Interface mutations in a nanobody modelled against a Mycobacteroides HEAT repeat domain-containing protein

Target sequence: MTELDHTRVGVDDDEYYTRLDFQPLEKAIPVQDAWLSLMFDTINSMTGAEARSLDDLQVGGSREAVPVLASYLYRIPSRNLQCGILSVLGKKQYRPDSVDALIKAYRDFAGAHDRGGTRMQWYISDAIDGPVSEKQIEEIFGLIDALPNKLDADFLLTAVARTKKQRERAVLLIKEVLESALANNDNPDDPAPVAAGIAVGAAGKLRDPRLYAPLKVMADTPNSWMRDRVKRALAQCEPKRESER

Starting nanobody (VHH) sequence: EVQLQASGGGFVQPGGSLRLSCAASGYIWSIIAIGWFRQAPGKEREFVSAIQRSKFGFTYYADSVKGRFTISRDNSKNTVYLQMNSLRAEDTATYYCAPSHRPGGFGSASAYGYWGQGTQVTVSS

Predicted structure:
């Protein structure tokens, strides 16, 4: 079995990291299994576990495996396998340690894409989204602030919407993203960008009346595939009129 | 072995119900969404519904099925279901599920790959 030294190629080298992903599955599976077996052997040696599959790590496993999972995330020459490891790291039993590793990976995988052109940061943001500490939320705001286009924040938006201490910052960010999505929604075949759908979900989590106006515009926009989701978030953000009741 | 397999089709009277299943297997993890498409004889494959992989499970529906069909996901089994209620003759088709490999355009067949075997749904008196 050939070992690959990822330290000689940047993690954003999509040509290198997608070669296995473009192979027919019958050729790819033995190579995928060999890489996964190396990772499982390392985890089992360090932790006394008996992992034999990613499913074993998703239903069982312990935070002691996080350093190995994070290391193999960079070593495995397959975006598909990287996504499998990210799915494991996102599970509750690996938190909070895994979130710190995922925040680091989010920065490191800037510019990386899977074989279909999806940004690896999309998958990493999905893994981050879940229970996070206020300290980690501050770091995630930093990730969003560093993005050239906040429409690319993906599930980082729903992660920061969990804040208890920085609600004002989260509301202003989500408002900005919703307004930006509206300004860029001129595609008749896709009337709302994916970023808009995620920001709508974050808005529903925040339940802040300042988000009502942009959601109202979205609810009235023709051809929105997300009208039901927008209507729910709109109701959640509706201002209360005590002088009228 | 690795494929998305659609199952649960059958014969049903108008107004009846069926639940289709789409099971992902253990070798494809770069999946953004799972979508359902259908194809009647002599027609192009058309979008039915999709569910995004995320913990929120954002859902999308073709207008022709809204209110009658519900897509859902079983977190513990990585299985996606399509609950089809109030079935009509025009719902007769082979139903396919497939993973999406793109974040946008979930209503377009070109956003999906790894097309598996379909399951036949027939709605007739």
């Amino acid at each position: 079995m050939t070992e690959l030294d990822h330290t000689r190629v940047g993690v954003d080298d999509d040509e290198y990291y997608t070669r296995l992903d473009f192979q027919p599955l019958e050729k790819a599976i033995p190579v995928q299994d060999a890489w996964l077996s190396l990772m499982f052997d390392t985890i089992n040696s360090m932790t006394g576990a008996e992992a034999r599959s990613l499913d074993d790590l998703q239903v069982g496993g312990s935070r002691e495996a996080v350093p190995v999972l994070a290391s193999y995330l960079y070593r495995i020459p397959s975006r598909n396998l990287q996504c499998g490891i990210l799915s494991v790291l996102g599970k509750k039993q690996y938190r909070p340690d895994s979130v710190d590793a995922l925040i680091k990976a989010y920065r490191d995988f800037a510019g990386a894409h899977d074989r279909g052109g999806t940004r690896m940061q999309w998958y990493i943001s999905d893994a981050i989204d879940g229970p996070v500490s206020e300290k980690q939320i501050e770091e995630i705001f930093g990730l969003i602030d560093a993005l050239p286009n906040k429409l690319d924040a993906d599930f980082l938006l729903t992660a920061v919407a969990r804040t208890k201490k920085q609600r004002e910052r989260a509301v202003l960010l989500i408002k900005e993203v919703l307004e930006s999505a509206l300004a860029n929604n001129d595609n008749p075949d896709d009337p709302a960008p994916v970023a808009a759908g995620i920001a709508v979900g974050a808005a529903g989590k925040l339940r802040d009346p300042r988000l009502y106006a942009p959601l109202k515009v979205m609810a009235d926009t023709p051809n929105s595939w997300m009208r039901d989701r927008v209507k729910r978030a709109l109701a959640q953000c509706e201002p209360k009129r005590e002088s009228e009741r | 072995e690795v494929q998305l397999q659609a199952s649960g089709g059958g014969f049903v009277q108008p107004g009846g119900s069926l639940r289709l299943s789409c099971a992902a297997s253990g070798y494809i993890w770069s999946i953004i969404a799972i979508g359902w498409f259908r194809q009647a004889p002599g027609k192009e494959r058309e979008f039915v519904s999709a569910i995004q992989r995320s913990k929120f499970g954002f859902t999308y529906y073709a207008d022709s099925v809204k209110g009658r069909f519900t897509i859902s996901r079983d977190n513990s089994k990585n299985t996606v279901y399509l609950q089809m209620n109030s079935l009509r003759a025009e719902d007769t088709a082979t139903y396919y599920c497939a993973p999406s490999h793109r974040p946008g355009g979930f209503g377009s067949a070109s956003a999906y790959g790894y097309w598996g075997q379909g399951t036949q749904v027939t709605v007739s008196s």

The site on the target comprised helical residues, including N80, C83, W122, Y123, F155 and W225, and loop residues such as R115 and T118. All structures and binding outcomes below were computed from models, and none was measured. Numbering runs sequentially along each chain rather than by an antibody scheme. Mutations always refer to the binder, and each candidate was built on the best design so far.

1. The first candidate combined I31L in CDR1 with H101T and Y114R in CDR3. I31 had grazed target Y123, the H101 backbone had hydrogen-bonded to target T118, and Y114 to target R115. Binding was expected to be far weaker than that of the starting design. No reliable pose emerged. An arginine facing target R115 may have been repelled, although the mutations were not tested separately.

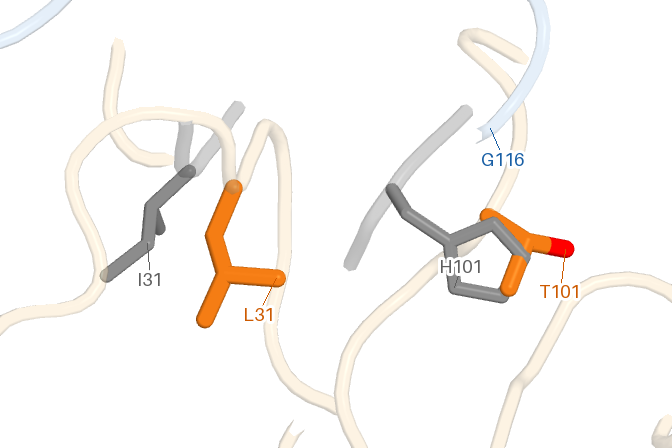
H101T and I31L near target G116, with old side chains in gray, new ones in orange and target residues in blue. These views use one predicted model apiece and draw its polar contacts as dashes; the text follows the consensus of the predictions, so the two can differ.

2. W29Q and S30T in CDR1 accompanied H101Y. W29 had rested against target L54, N80, L81, C83 and G84, S30 had hydrogen-bonded to target N80, and H101 to target T118. With these included, the binder was predicted to underperform the starting design badly. It could not be placed with confidence, perhaps because glutamine cannot cover that largely nonpolar patch as a ring does.

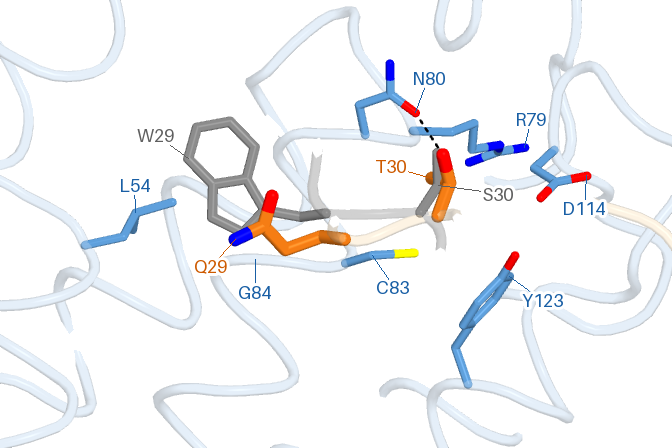
W29Q and S30T with target L54, N80, C83, G84 and Y123.

3. S30R and Y114K replaced the hydrogen-bonding partners of target N80 and R115, respectively. Predicted affinity fell sharply. The pose was again uncertain. Arginine may have crowded the serine's space, and lysine may have been repelled by target R115.

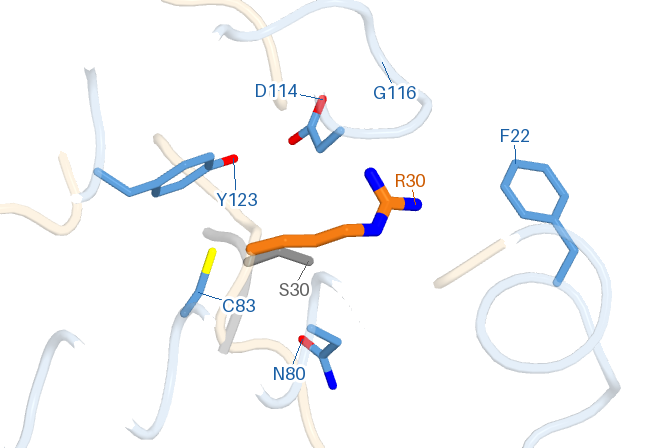
S30R with target N80, C83, D114 and Y123.

4. I32L altered a CDR1 residue lying against target T118 and W122, while R53L altered a CDR2 residue that brushed target C83, S87, Y123 and D126. The pair was computed to be strongly unfavorable. No dependable pose was found. Leucine branches differently from isoleucine and may have fitted poorly beside target W122.

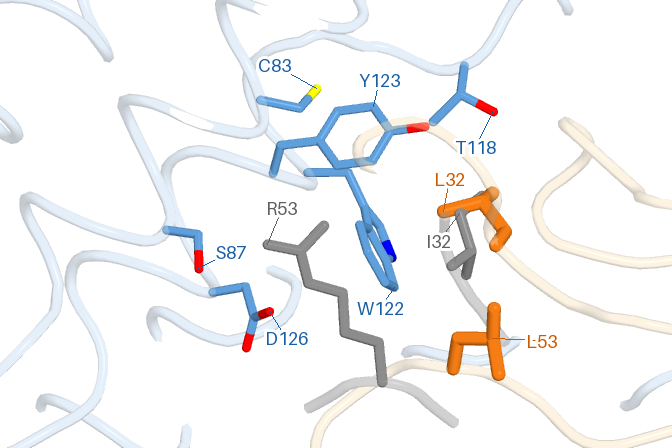
I32L and R53L with target C83, T118, W122, Y123 and D126.

5. R53L was next combined with I28Q and S54W. R53 and I28 had made only glancing contacts, the latter with target N80, and S54 had lain against target F155. The modelled variant behaved much like the starting design, which was retained. L53 made no steady contact, but W54 settled against target C83, S87, Y123 and D126. The tryptophan seemed to take over the surface vacated by the arginine, possibly offsetting its loss.

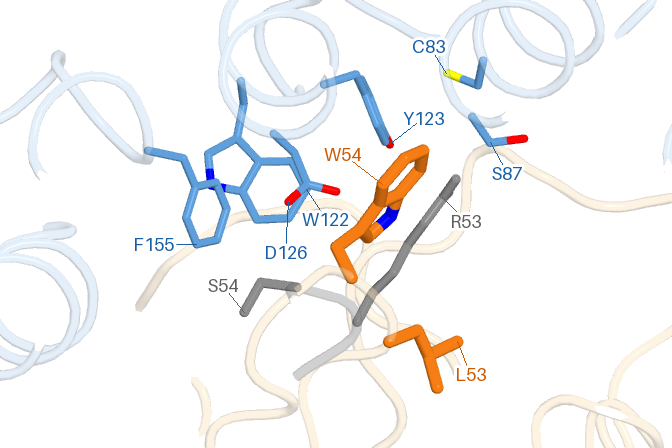
S54W and R53L with target C83, S87, Y123, D126 and F155.

6. F106Y and G113E both lay in CDR3, where F106 had skimmed target V194 and G113 had no lasting contact. This candidate was predicted to bind far better and became the best design so far. E113 formed a salt bridge with target R115, Y106 grazed target P191, and binder Y27 gained contact with target L25. The charge pairing was the likeliest explanation, though it was not isolated.

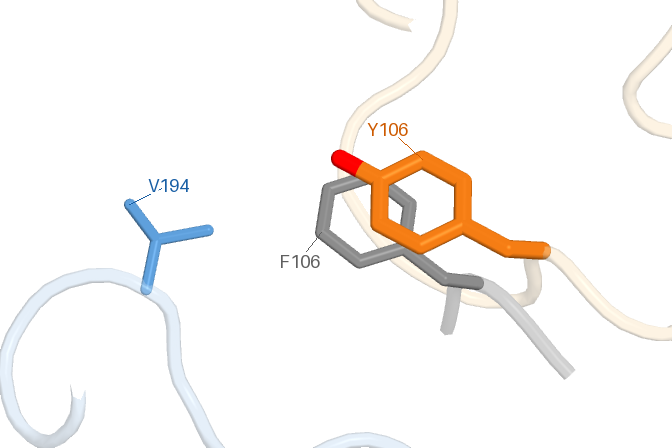
F106Y with target V194.

7. S30H changed the serine that hydrogen-bonded to target N80, and G57A changed a CDR2 glycine without steady contacts. Weaker binding was expected than for candidate 6. H30 kept the hydrogen bonds and binder K66 gained a salt bridge with target D228, while binder Y27 lost target L25. These contacts did not clearly explain the decline.

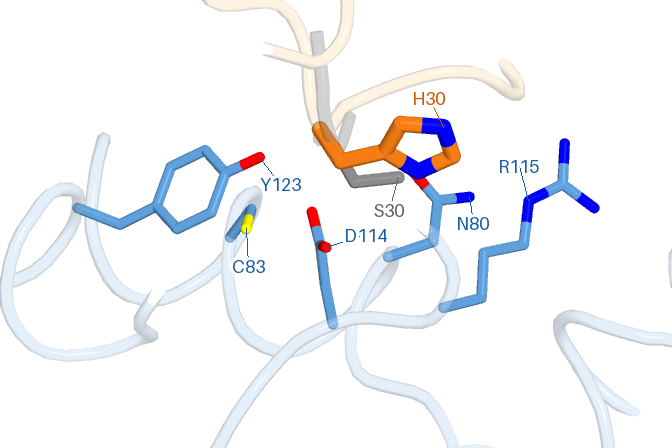
S30H with target N80, C83, R115 and Y123.

8. Y27W, I28L and S30G all fell in CDR1. Y27 had lain against target L25 and I29, I28 against target L25, and S30 against target C83 while bonding to N80. The binder was predicted to underperform the best design so far. W27 preserved the tyrosine's contacts, but L28 left target L25, and G30 kept only a backbone hydrogen bond to target N80. The lost contacts at 28 and 30 plausibly accounted for the cost.

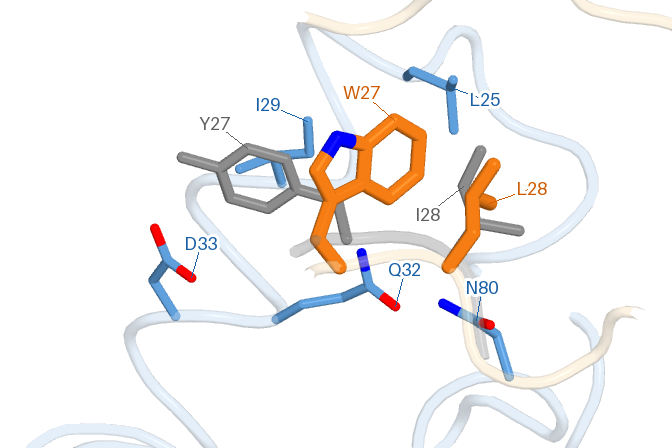
Y27W and I28L with target L25, I29 and N80.

9. Y27E replaced the ring beside target L25 and I29, and G57L enlarged the non-contacting glycine. Predicted affinity held, and candidate 6 was kept. E27 formed a salt bridge with target R115, while L57 found no steady partner. Binder I28 lost target L25 and binder S30 lost a hydrogen bond to target N80, so gains and losses may have cancelled.

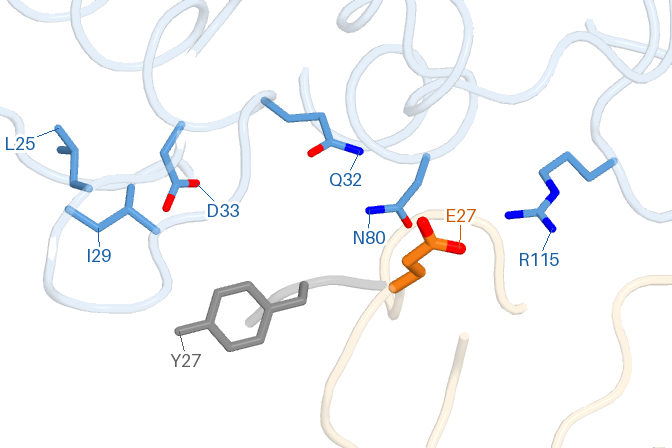
Y27E with target L25, I29, N80 and R115.

10. I28S and I31F replaced isoleucines that had rested on target L25 and grazed target Y123, respectively. The computed effect was strongly unfavorable. S28 only brushed target N80, and F31 gained nothing. Binder Y27 and W29 also lost target L25 and L81, respectively, suggesting that CDR1 had shifted on its nonpolar footing.

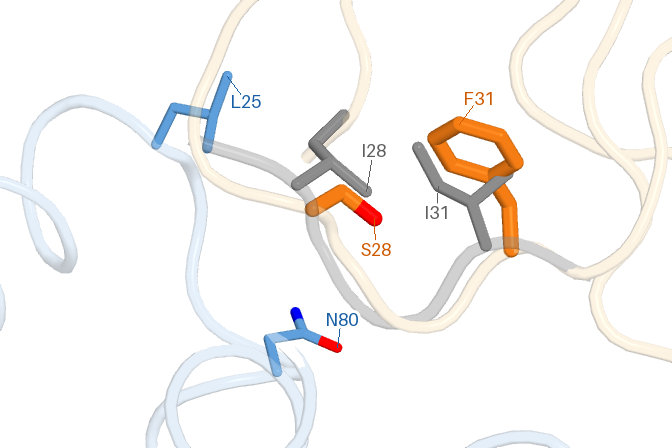
I28S and I31F with target L25 and N80.

11. W29Y, F56S and H101F spanned the three CDRs. W29 had covered the patch around target L81, F56 had contacted target F155, T158 and G201, and H101 had bonded to target T118. The variant behaved as an improved binder in the model and became the best design so far. Y29 and F101 kept their predecessors' contacts, whereas S56 only grazed the target. Binder K55 exchanged a hydrogen bond to the backbone of target D126 for bonds to those of G90 and A127, and binder K66 paired with target D228. The smaller residue at 56 may have let CDR2 reseat.

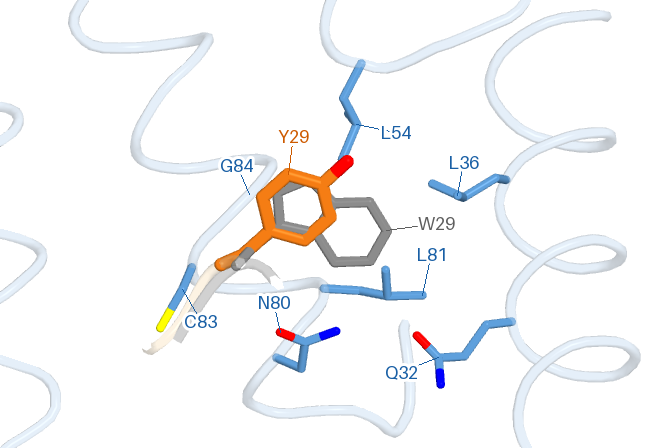
W29Y with target L54, N80, L81, C83 and G84.

12. Y27S and G104A altered residues that by then only skimmed target N80 and V194, respectively. The candidate was predicted to bind better than candidate 11 and replaced it. S27 hydrogen-bonded to target Q32 and lay against N80, and binder S54 gained target W122. A small polar residue may have served better than a loosely held ring, while A104, with contacts unchanged, may have stiffened CDR3.

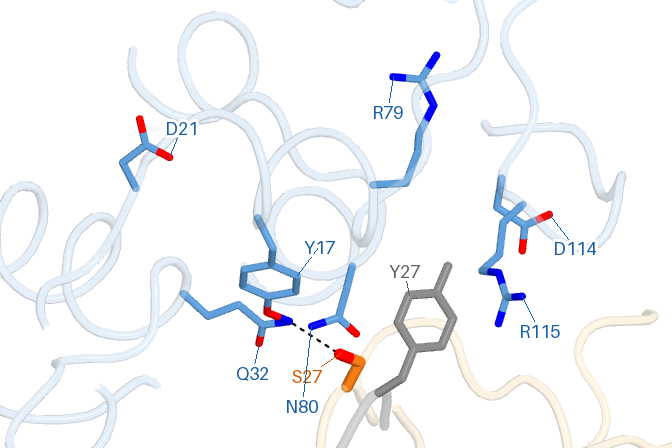
Y27S with target Q32, N80 and R115.

13. Y29L, S54K and E113M were introduced together. Y29 had covered the patch around target L81, and S54 had contacted target W122 and F155, while E113 no longer had a steady partner. Far weaker binding was expected than for candidate 12. No trustworthy pose was obtained. As in candidate 2, losing the ring at 29 was a plausible cause, though lysine may also have suited the aromatic surface poorly.

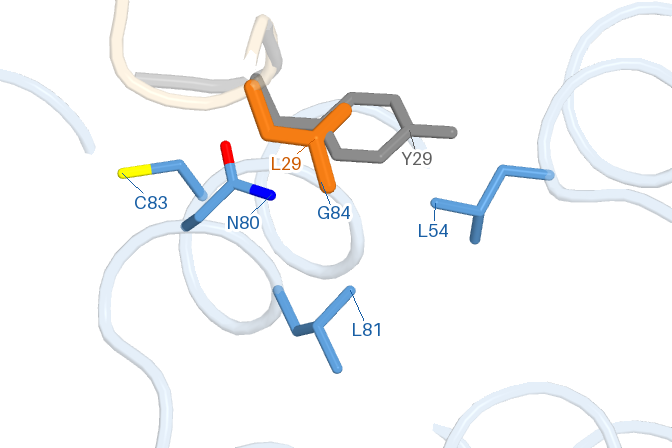
Y29L, overlaid on the earlier design's pose, with target L54, N80, L81, C83 and G84.

14. Y29W restored tryptophan at the same patch, alongside F101Y and R102G. F101 had bonded through its backbone to target T118, and R102 to the backbone of target G116. This binder was predicted to fall short of the best design so far. Y101 kept its bond, but G102 lost the arginine's, W29 traded target L81 for S87, and binder S30 left target C83. These losses apparently outweighed new framework contacts with target W225 and R227.

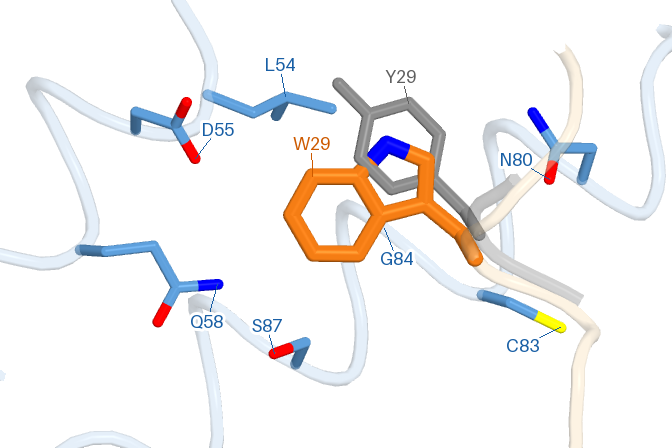
Y29W with target L54, N80, C83, G84 and S87.

15. S54D and S56G in CDR2 accompanied Y106S. S54 had lain against target W122 and F155, S56 had grazed target D129 and F155, and Y106 had no steady contact. Predicted affinity fell. G56 lost touch with the target and S106 reached target P191. D54 kept both aromatic contacts but sat close to target D126, making charge repulsion a likely contributor.

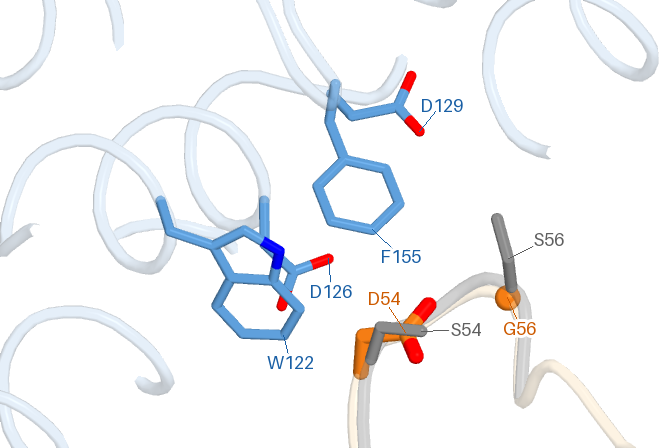
S54D and S56G with target W122, D126, D129 and F155.

16. S30T and I32E were combined with F58Y in CDR2. S30 had bonded to target N80 and Y123, I32 had contacted target T118, W122 and Y123, and F58 had rested on target F155, I198 and R229. The computed effect was strongly unfavorable. T30 lost the bond to target N80, and Y58 retained only target R229. E32 hydrogen-bonded to target W122 but left T118, and placing its charge among aromatic rings was probably costly.

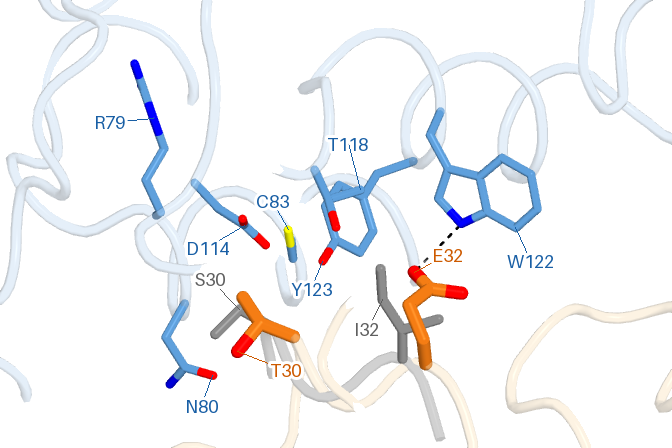
S30T and I32E with target N80, T118, W122 and Y123.

17. S27R replaced the hydrogen-bonding partner of target Q32, and S56N replaced the serine skimming target D129 and F155. The modelled variant was about equivalent to candidate 12, which was retained. R27 formed a salt bridge with target D33 and a backbone bond to N80, and N56 settled against target F155. One polar contact seemed to substitute for another at 27.

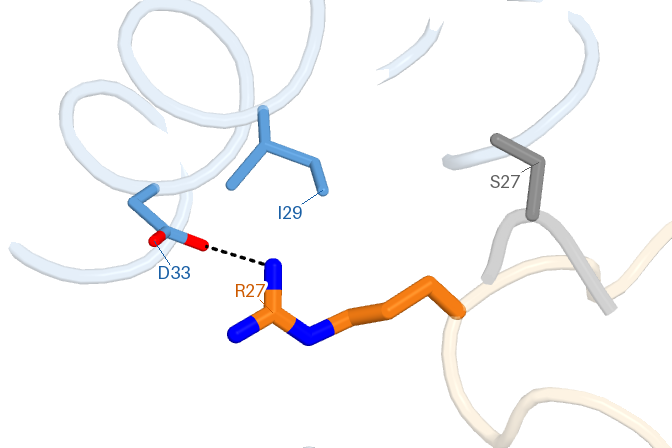
S27R with target I29 and D33, the earlier binder overlaid on the new pose.

Candidate 12 was the best design overall, with a confidently modelled interface and far stronger predicted binding than the start. It carried Y27S, W29Y, F56S, H101F, G104A, F106Y and G113E.

Final sequence: EVQLQASGGGFVQPGGSLRLSCAASGSIYSIIAIGWFRQAPGKEREFVSAIQRSKSGFTYYADSVKGRFTISRDNSKNTVYLQMNSLRAEDTATYYCAPSFRPAGYGSASAYEYWGQGTQVTVSS

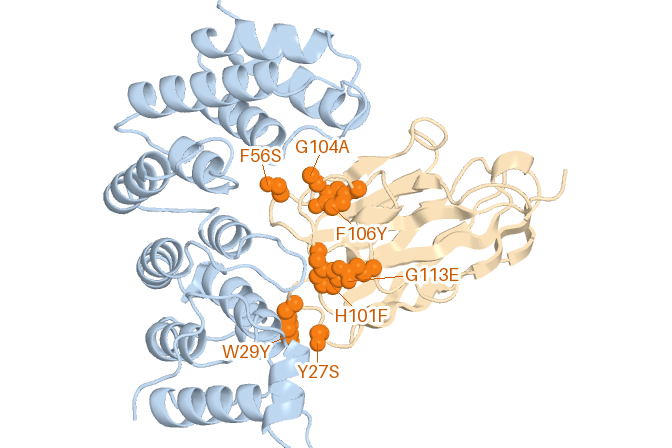
The final complex, with the target in pale blue, the binder in pale orange and side chains differing from the start as orange spheres.

Because mutations always came in groups, individual preferences remained inferences. In CDR1, the predictions favored an aromatic ring at 29 over target L54, L81, C83 and G84, serine at 30 beside target N80, and isoleucine at 32 against target T118, W122 and Y123. Position 27 accepted varied side chains. In CDR2, they favored an uncharged residue at 54, lysine at 55 bonding to the target backbone, and phenylalanine at 58 against target F155 and I198, while a small polar residue sufficed at 56. In CDR3, the backbone at 101 held target T118, and arginine at 102 held target G116. Glutamate at 113 arrived with the largest predicted gain, although its salt bridge did not persist. The predictions disfavored losing the ring at 29, replacing S30 or I32, placing an acid at 54 near target D126, and placing a positive charge at 114 near target R115.